# Shaping an antibody against the kinase RsbW

The surface our antibody covers is mostly helical, a mix of hydrophobic and charged side chains with a few loop residues alongside. It belongs to the serine/threonine-protein kinase RsbW from Pseudoxanthobacter.

Here is the target: MVDAIDLTVPAEIGALDAVHDSIHAFSRRHGLAPRTSYALELVVDEFMTNVVEHGYEGLEPGPVSLLVTMVDGVIQGEIADEGHAFDPTAAPEPDITSDVAERAVGGLGVHLSRHLLDSLDYRRAGIRNIVRFRLTPQPT

And here is the starting Fv: VH: EVQLVESGGGLVQPGRSLRLSCAASGFTFDSFFSHWVRQVPGKGLEWVSGIDEYSGFKGYVKSVKGRFTISRDNAKNSLYLQMNSLRAEDTALYYCVKNYVTSEDYRPQYSWGQGTLVTVSS VL: DIQMTQSPSTLSASVGDRVTITCRASQSISIRLAWYQQKPGKAPKFLIYKTSRLQRGTPSRFSGSGDGTEFSLTISSLQPDDFATYYCLEIHGLIFTFGQGTKVEIK

The two are predicted to dock like this:
Amino acid sequence: MVDAIDLTVPAEIGALDAVHDSIHAFSRRHGLAPRTSYALELVVDEFMTNVVEHGYEGLEPGPVSLLVTMVDGVIQGEIADEGHAFDPTAAPEPDITSDVAERAVGGLGVHLSRHLLDSLDYRRAGIRNIVRFRLTPQPT
Amino acid sequence: EVQLVESGGGLVQPGRSLRLSCAASGFTFDSFFSHWVRQVPGKGLEWVSGIDEYSGFKGYVKSVKGRFTISRDNAKNSLYLQMNSLRAEDTALYYCVKNYVTSEDYRPQYSWGQGTLVTVSS
Amino acid sequence: DIQMTQSPSTLSASVGDRVTITCRASQSISIRLAWYQQKPGKAPKFLIYKTSRLQRGTPSRFSGSGDGTEFSLTISSLQPDDFATYYCLEIHGLIFTFGQGTKVEIK
Repeated sequence: MVDAIDLTVPAEIGALDAVHDSIHAFSRRHGLAPRTSYALELVVDEFMTNVVEHGYEGLEPGPVSLLVTMVDGVIQGEIADEGHAFDPTAAPEPDITSDVAERAVGGLGVHLSRHLLDSLDYRRAGIRNIVRFRLTPQPT
Repeated sequence: EVQLVESGGGLVQPGRSLRLSCAASGFTFDSFFSHWVRQVPGKGLEWVSGIDEYSGFKGYVKSVKGRFTISRDNAKNSLYLQMNSLRAEDTALYYCVKNYVTSEDYRPQYSWGQGTLVTVSS
Repeated sequence: DIQMTQSPSTLSASVGDRVTITCRASQSISIRLAWYQQKPGKAPKFLIYKTSRLQRGTPSRFSGSGDGTEFSLTISSLQPDDFATYYCLEIHGLIFTFGQGTKVEIK
């Protein structure tokens, strides 16, 4: 039974098309509201592109995995890599007291992701960086 | 099928104010971000301001920050740009832009209005 | 700040030609690159998003590619309807960053 996304791809820009197709297929299988599907795509894009751009700097592109499941009506996601130790959730928050979000590597995208998600956490397990998130679907 | 109609443009003197409006109709999908984009006749496009429809988080290009304010009225399905202390360099055609996603294929799309002309001249 | 630079500024071509327009970002923007087409007196039309994905309704003769800093839009066989100005832009949430445009003119 394959109601989940379970992908491992090389940390390369060209590999992201398969990720997007899988997110859209997941959204269709679960009848997600368009807003929920777009939020999931934004979050996955932010963290996977971070691995593609920075995770294997100075190395051959290694694996990056995406696991997305639906458990008790909540989307649960996990993005893992074997690159350099790096916590993308520790990026400084942009100055939200201004009307313009500052453009810093990962800052704006992580800030927006925190607004969309119920939870977001990072851990380093051996050689793996693991980012986990939860997202409650919007009503259709 | 989404239609965006801008209004509120016109000829004004420097230092004056205008309020642009964008009314959305035919709406059958969720919108996530809305924008104002401007174009000086014969030149390229410039992003002016954007708003996250859900959280209300806002952004502005540096040249208009402190003078322009983006806002929305959900009851009227409308987007606004309050333009204060107008300058000659603000002269442009102003477009309303909204993104949307549908359950048909979950791909992002953007809808543009036809624009409203703002001319700032003495 | 990110700057988007298109080349060429103007391109003359004939119907049936293969046309390629390039866009360079001053720093990596990953896949966040889109392409728009604009004709005089008309609102822009969204053609390609996320570097290579065609918008619904975009003819298959259009294609996009890129490596995060250098991007291209290709029209495999130019049609009369394709004479227009093409813009690249980064779309990052609520913020757009536009290139200056490339005008494709009839030769």

Every structure and effect we discuss is predicted by computation, and none has been checked in the laboratory. H: and L: mark the antibody's heavy and light chains, each numbered sequentially, and residues without a prefix are the target's. Each variant is built on, and compared with, the best design so far, which we call the reference.

## 1. H:Asp30Glu/H:Arg107Leu

This pair leaves predicted binding essentially unchanged. Glutamate keeps the charge of H:Asp30 in CDR-H1 but loses its salt bridge to Arg35, while the leucine in CDR-H3 settles against His24. We keep the starting design.

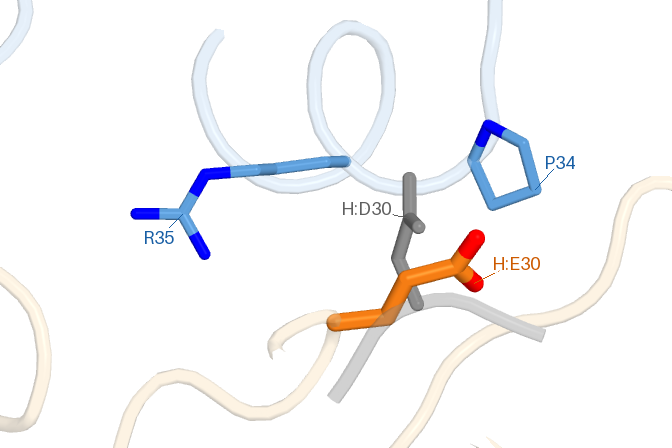
H:Asp30Glu beside Pro34 and Arg35, with the old side chain gray, the new one orange and target residues blue. The close-ups each come from a single predicted structure, whose polar contacts are dashed; the description keeps to bonds found in a majority of the models.

## 2. H:Tyr110Phe

The predicted effect of H:Tyr110Phe is neutral, so the reference stays. This CDR-H3 tyrosine only grazes Tyr38, and phenylalanine makes no lasting contact, so there seems little to lose.

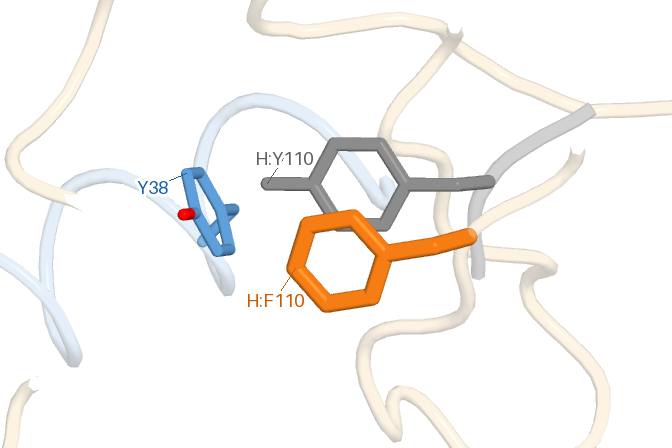
H:Tyr110Phe near the target's Tyr38.

## 3. H:Tyr106Trp/L:Arg53Tyr

With these two mutations, predicted binding is sharply reduced. H:Tyr106 in CDR-H3 nestles among His24, Ser27, Arg28, Leu32, Pro34 and Ser37, hydrogen bonding to the backbone of Ser27 and Leu32. The bulkier tryptophan loses those bonds and retains only His24, Pro34 and Ser37.

In CDR-L2, tyrosine replaces the salt bridges from L:Arg53 to Asp17 and Asp21 with a hydrogen bond to Asp17. Either loss could be responsible, and neither mutation is kept.

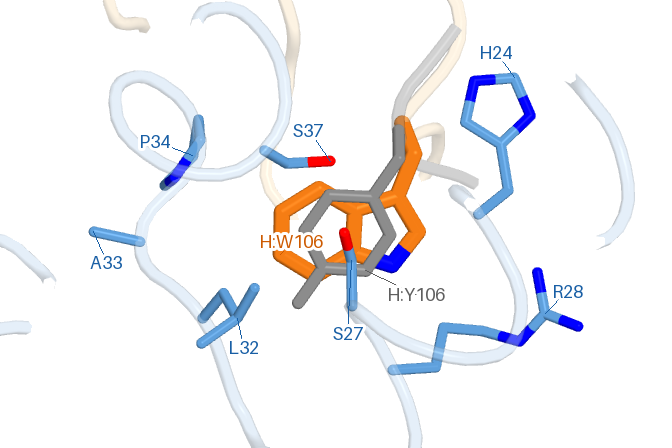
H:Tyr106Trp among His24, Ser27, Arg28, Leu32, Pro34 and Ser37.

## 4. L:Gly93Phe

Predicted binding is improved by L:Gly93Phe. Glycine has no stable contact here in CDR-L3, whereas the phenyl ring reaches Leu42, Leu108, Gly109 and Leu112. Burying this hydrophobic patch is the likely benefit, and H:Phe33 now meets Leu42 as well. This variant becomes the reference.

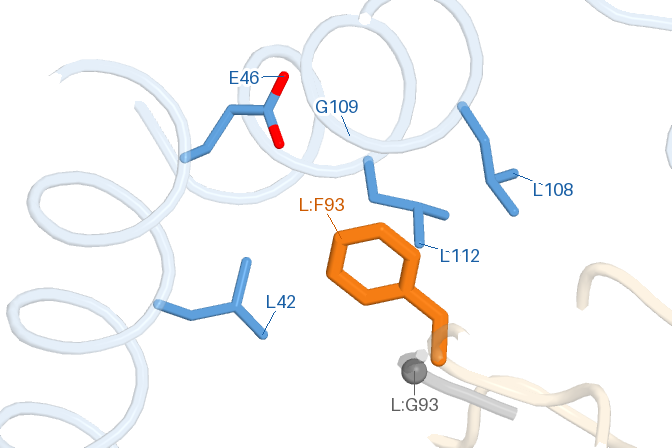
L:Gly93Phe with Leu42, Leu108, Gly109 and Leu112.

## 5. H:Tyr54Pro/H:Ser55Ile

These neighbouring CDR-H2 mutations have a positive predicted effect. Proline keeps the tyrosine's contact with Arg35 but gives up Leu116, which isoleucine picks up while staying against His115. Elsewhere, H:Ser31 gains a backbone hydrogen bond to Arg35. A stiffer loop or more nonpolar packing may help, but we cannot separate the two. Both mutations go forward.

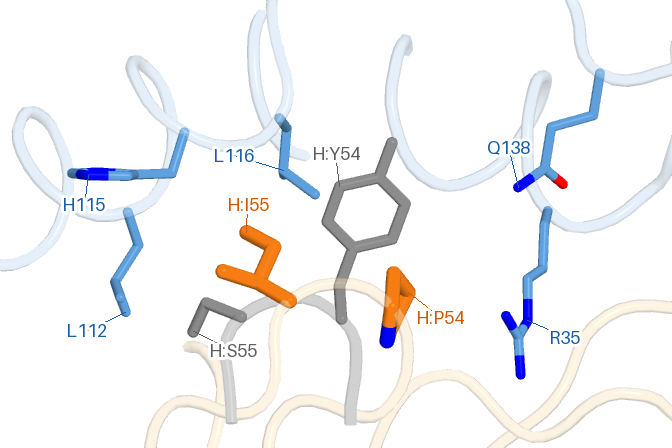
H:Tyr54Pro/H:Ser55Ile beside Arg35, Leu112, His115 and Leu116.

## 6. L:Ser30Ile

L:Ser30Ile makes no appreciable difference to predicted binding. In CDR-L1, isoleucine rests on Thr49 and Glu53, which serine only brushes. Contacts also shift around CDR-H2, possibly offsetting that gain. The reference stands.

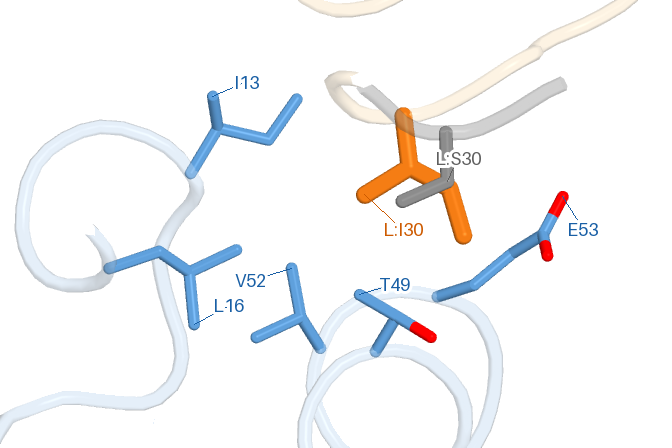
L:Ser30Ile near Ile13, Thr49 and Glu53.

## 7. H:Asp30Gly

Predicted binding holds steady with H:Asp30Gly, which we do not adopt. Aspartate leans on Arg35 in this reference, and glycine hardly reaches it. Together with variant 1, this suggests that the side chain contributes little.

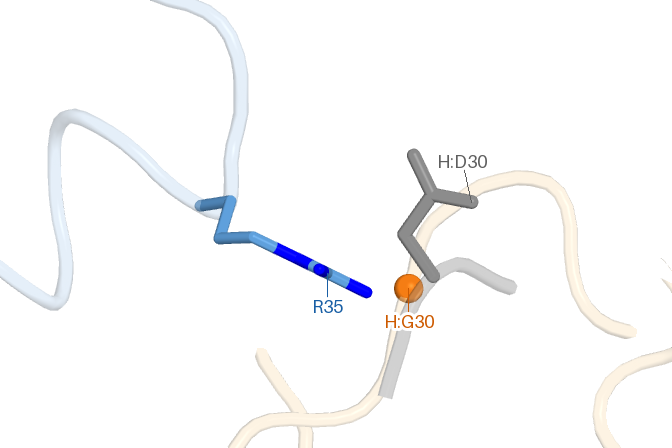
H:Asp30Gly next to Arg35.

## 8. H:Asn99Pro/H:Thr102Val/L:Ile31Val/L:Phe93Ser

The predicted effect of this set is strongly negative, and we discard it. Serine in place of L:Phe93 keeps Leu42 but lets go of Gly109 and Leu112. Proline removes the hydrogen bond from H:Asn99 to Tyr38 and may distort CDR-H3.

The valines look milder: H:Thr102 has only a glancing contact with Pro34 to lose, and L:Val31 still touches Ile13 and Leu16. Suspicion falls on the serine and proline, although neither is tested alone.

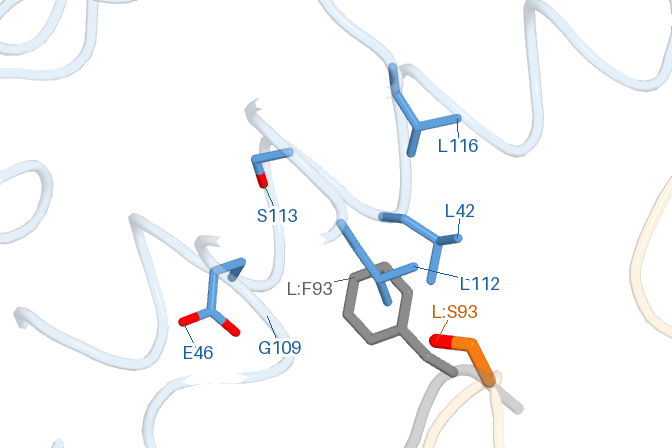
L:Phe93Ser with Leu42, Gly109 and Leu112.

## 9. L:Lys50Leu

With L:Lys50Leu, predicted binding is about the same. Leucine stays against His20 but lacks this CDR-L2 lysine's hydrogen bond to it and salt bridge to Glu41. Perhaps those bonds barely repay the cost of stripping water from the charge. We keep lysine.

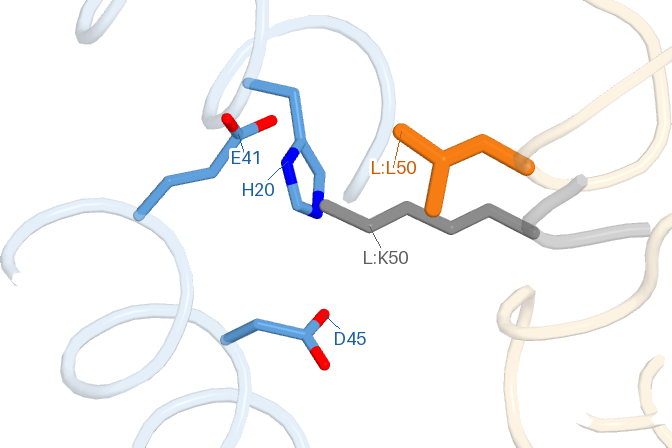
L:Lys50Leu beside His20, Glu41 and Asp45.

## 10. H:Tyr106His

H:Tyr106His reduces predicted binding. Histidine touches Pro34 and hydrogen bonds to Ser37, but loses the contacts with His24, Ser27, Arg28 and Leu32. The shorter side chain probably cannot reach the backbone groups that tyrosine's hydroxyl engages. This time the position is tested alone, and tyrosine stays.

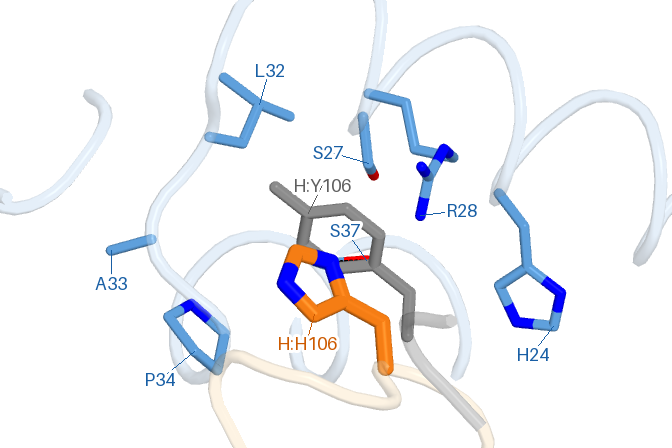
H:Tyr106His among His24, Ser27, Arg28, Leu32, Pro34 and Ser37.

## 11. H:Asp52Leu/H:Tyr110Phe/L:Ser30Ile/L:Ile95Val

Together, these mutations improve predicted binding, and all four enter the reference. H:Asp52 in CDR-H2 has no settled partner on the target, whereas leucine meets Leu112. L:Ile30 lies more fully against Ile13, Thr49 and Glu53 than serine does. L:Val95 preserves the contact with Arg103, and H:Phe110 gives up its faint one with Tyr38.

Since H:Tyr110Phe and L:Ser30Ile are each neutral on earlier references, the leucine is a plausible contributor, extending coverage of the hydrophobic patch. The gain could also depend on the combination.

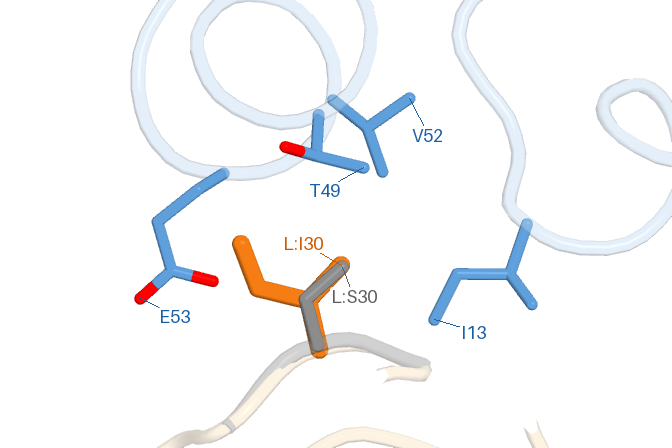
L:Ser30Ile with Ile13, Thr49, Val52 and Glu53.

## 12. L:Ser28Arg

For L:Ser28Arg, the predicted effect is negligible. A hydrogen bond from CDR-L1 to Glu53 becomes a salt bridge with added packing. The contacts do not explain why this brings no gain, and serine remains.

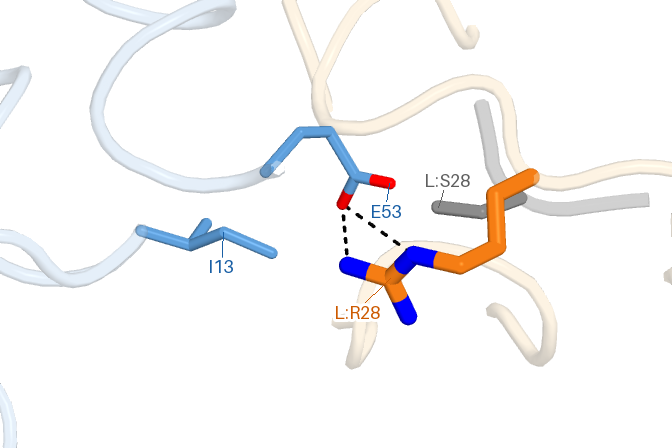
L:Ser28Arg near Ile13 and Glu53.

## 13. H:Phe57Ile/L:Val95Ile

Predicted binding is effectively unchanged by this pair, so neither is retained. In CDR-H2, isoleucine keeps the ring's contacts with Ile96 and Leu112 and exchanges Leu108 for His115. In CDR-L3, the restored isoleucine only skims Arg103 and its neighbours. Both positions appear to tolerate some variation in shape.

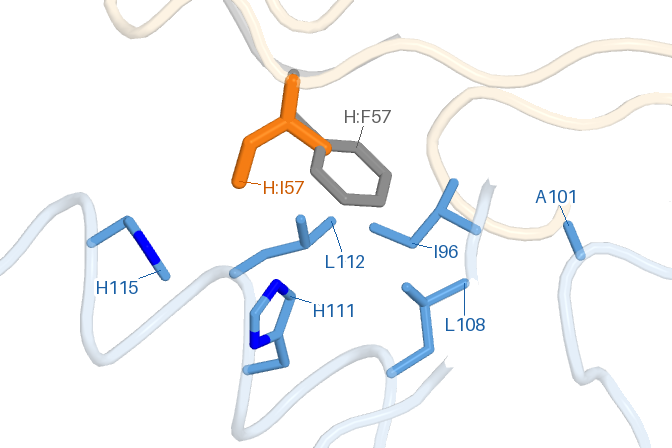
H:Phe57Ile beside Ile96, Leu108, Leu112 and His115.

## 14. H:Phe57Arg/L:Phe93Trp

This combination leaves predicted binding level with the reference. Arginine trades packing against Ile96 and Leu108 for a salt bridge to the target's Glu93 and hydrogen bonds to His111 and His115. Tryptophan keeps the contacts of L:Phe93, adds Ser113 and Leu116, and hydrogen bonds to Glu46. Lost packing, including that of L:Val95 against Arg103, may cancel these additions. We keep both phenylalanines.

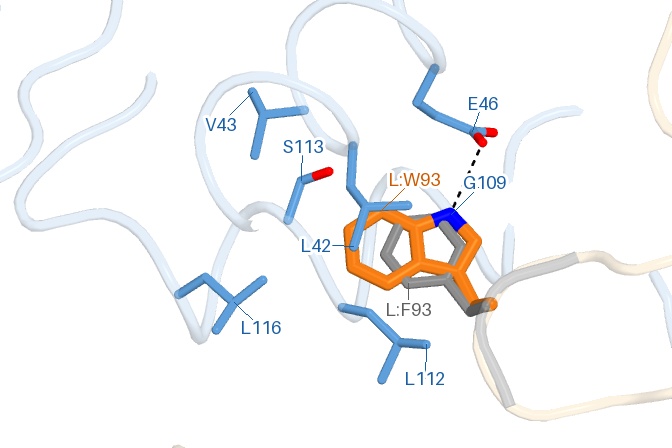
L:Phe93Trp with Leu42, Glu46, Gly109, Leu112, Ser113 and Leu116.

## The resulting design and what RsbW asks of a binder

The best design is variant 11, with a confidently modelled interface and greatly improved predicted binding over the start. It carries H:Asp52Leu/H:Tyr54Pro/H:Ser55Ile/H:Tyr110Phe and L:Ser30Ile/L:Gly93Phe/L:Ile95Val.

Here is its sequence: VH: EVQLVESGGGLVQPGRSLRLSCAASGFTFDSFFSHWVRQVPGKGLEWVSGILEPIGFKGYVKSVKGRFTISRDNAKNSLYLQMNSLRAEDTALYYCVKNYVTSEDYRPQFSWGQGTLVTVSS VL: DIQMTQSPSTLSASVGDRVTITCRASQSIIIRLAWYQQKPGKAPKFLIYKTSRLQRGTPSRFSGSGDGTEFSLTISSLQPDDFATYYCLEIHFLVFTFGQGTKVEIK

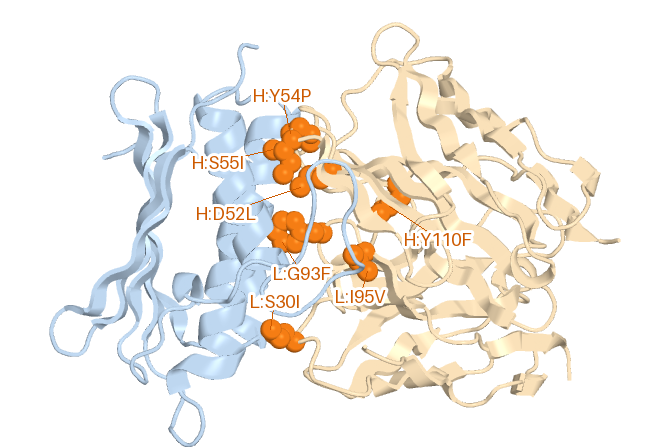
The final complex, with the target pale blue, the binder pale orange and side chains that differ from the start as orange spheres.

The predictions favor covering the hydrophobic surface around Leu42 and Leu112 with an aromatic ring at L:93, supported by nonpolar CDR-H2 residues such as H:Leu52, H:Pro54 and H:Ile55, which are tested only in combinations. They favor tyrosine at H:106, bonded to the backbone of Ser27 and Leu32. Less certainly, they support keeping L:Arg53 opposite Asp17 and Asp21, and H:Asn99 against Tyr38.

Adding or removing charge at H:30, L:28 or L:50 makes little predicted difference. What the predictions argue against is replacing H:Tyr106 with a ring that loses its hydrogen bonds, or leaving a small residue at L:93.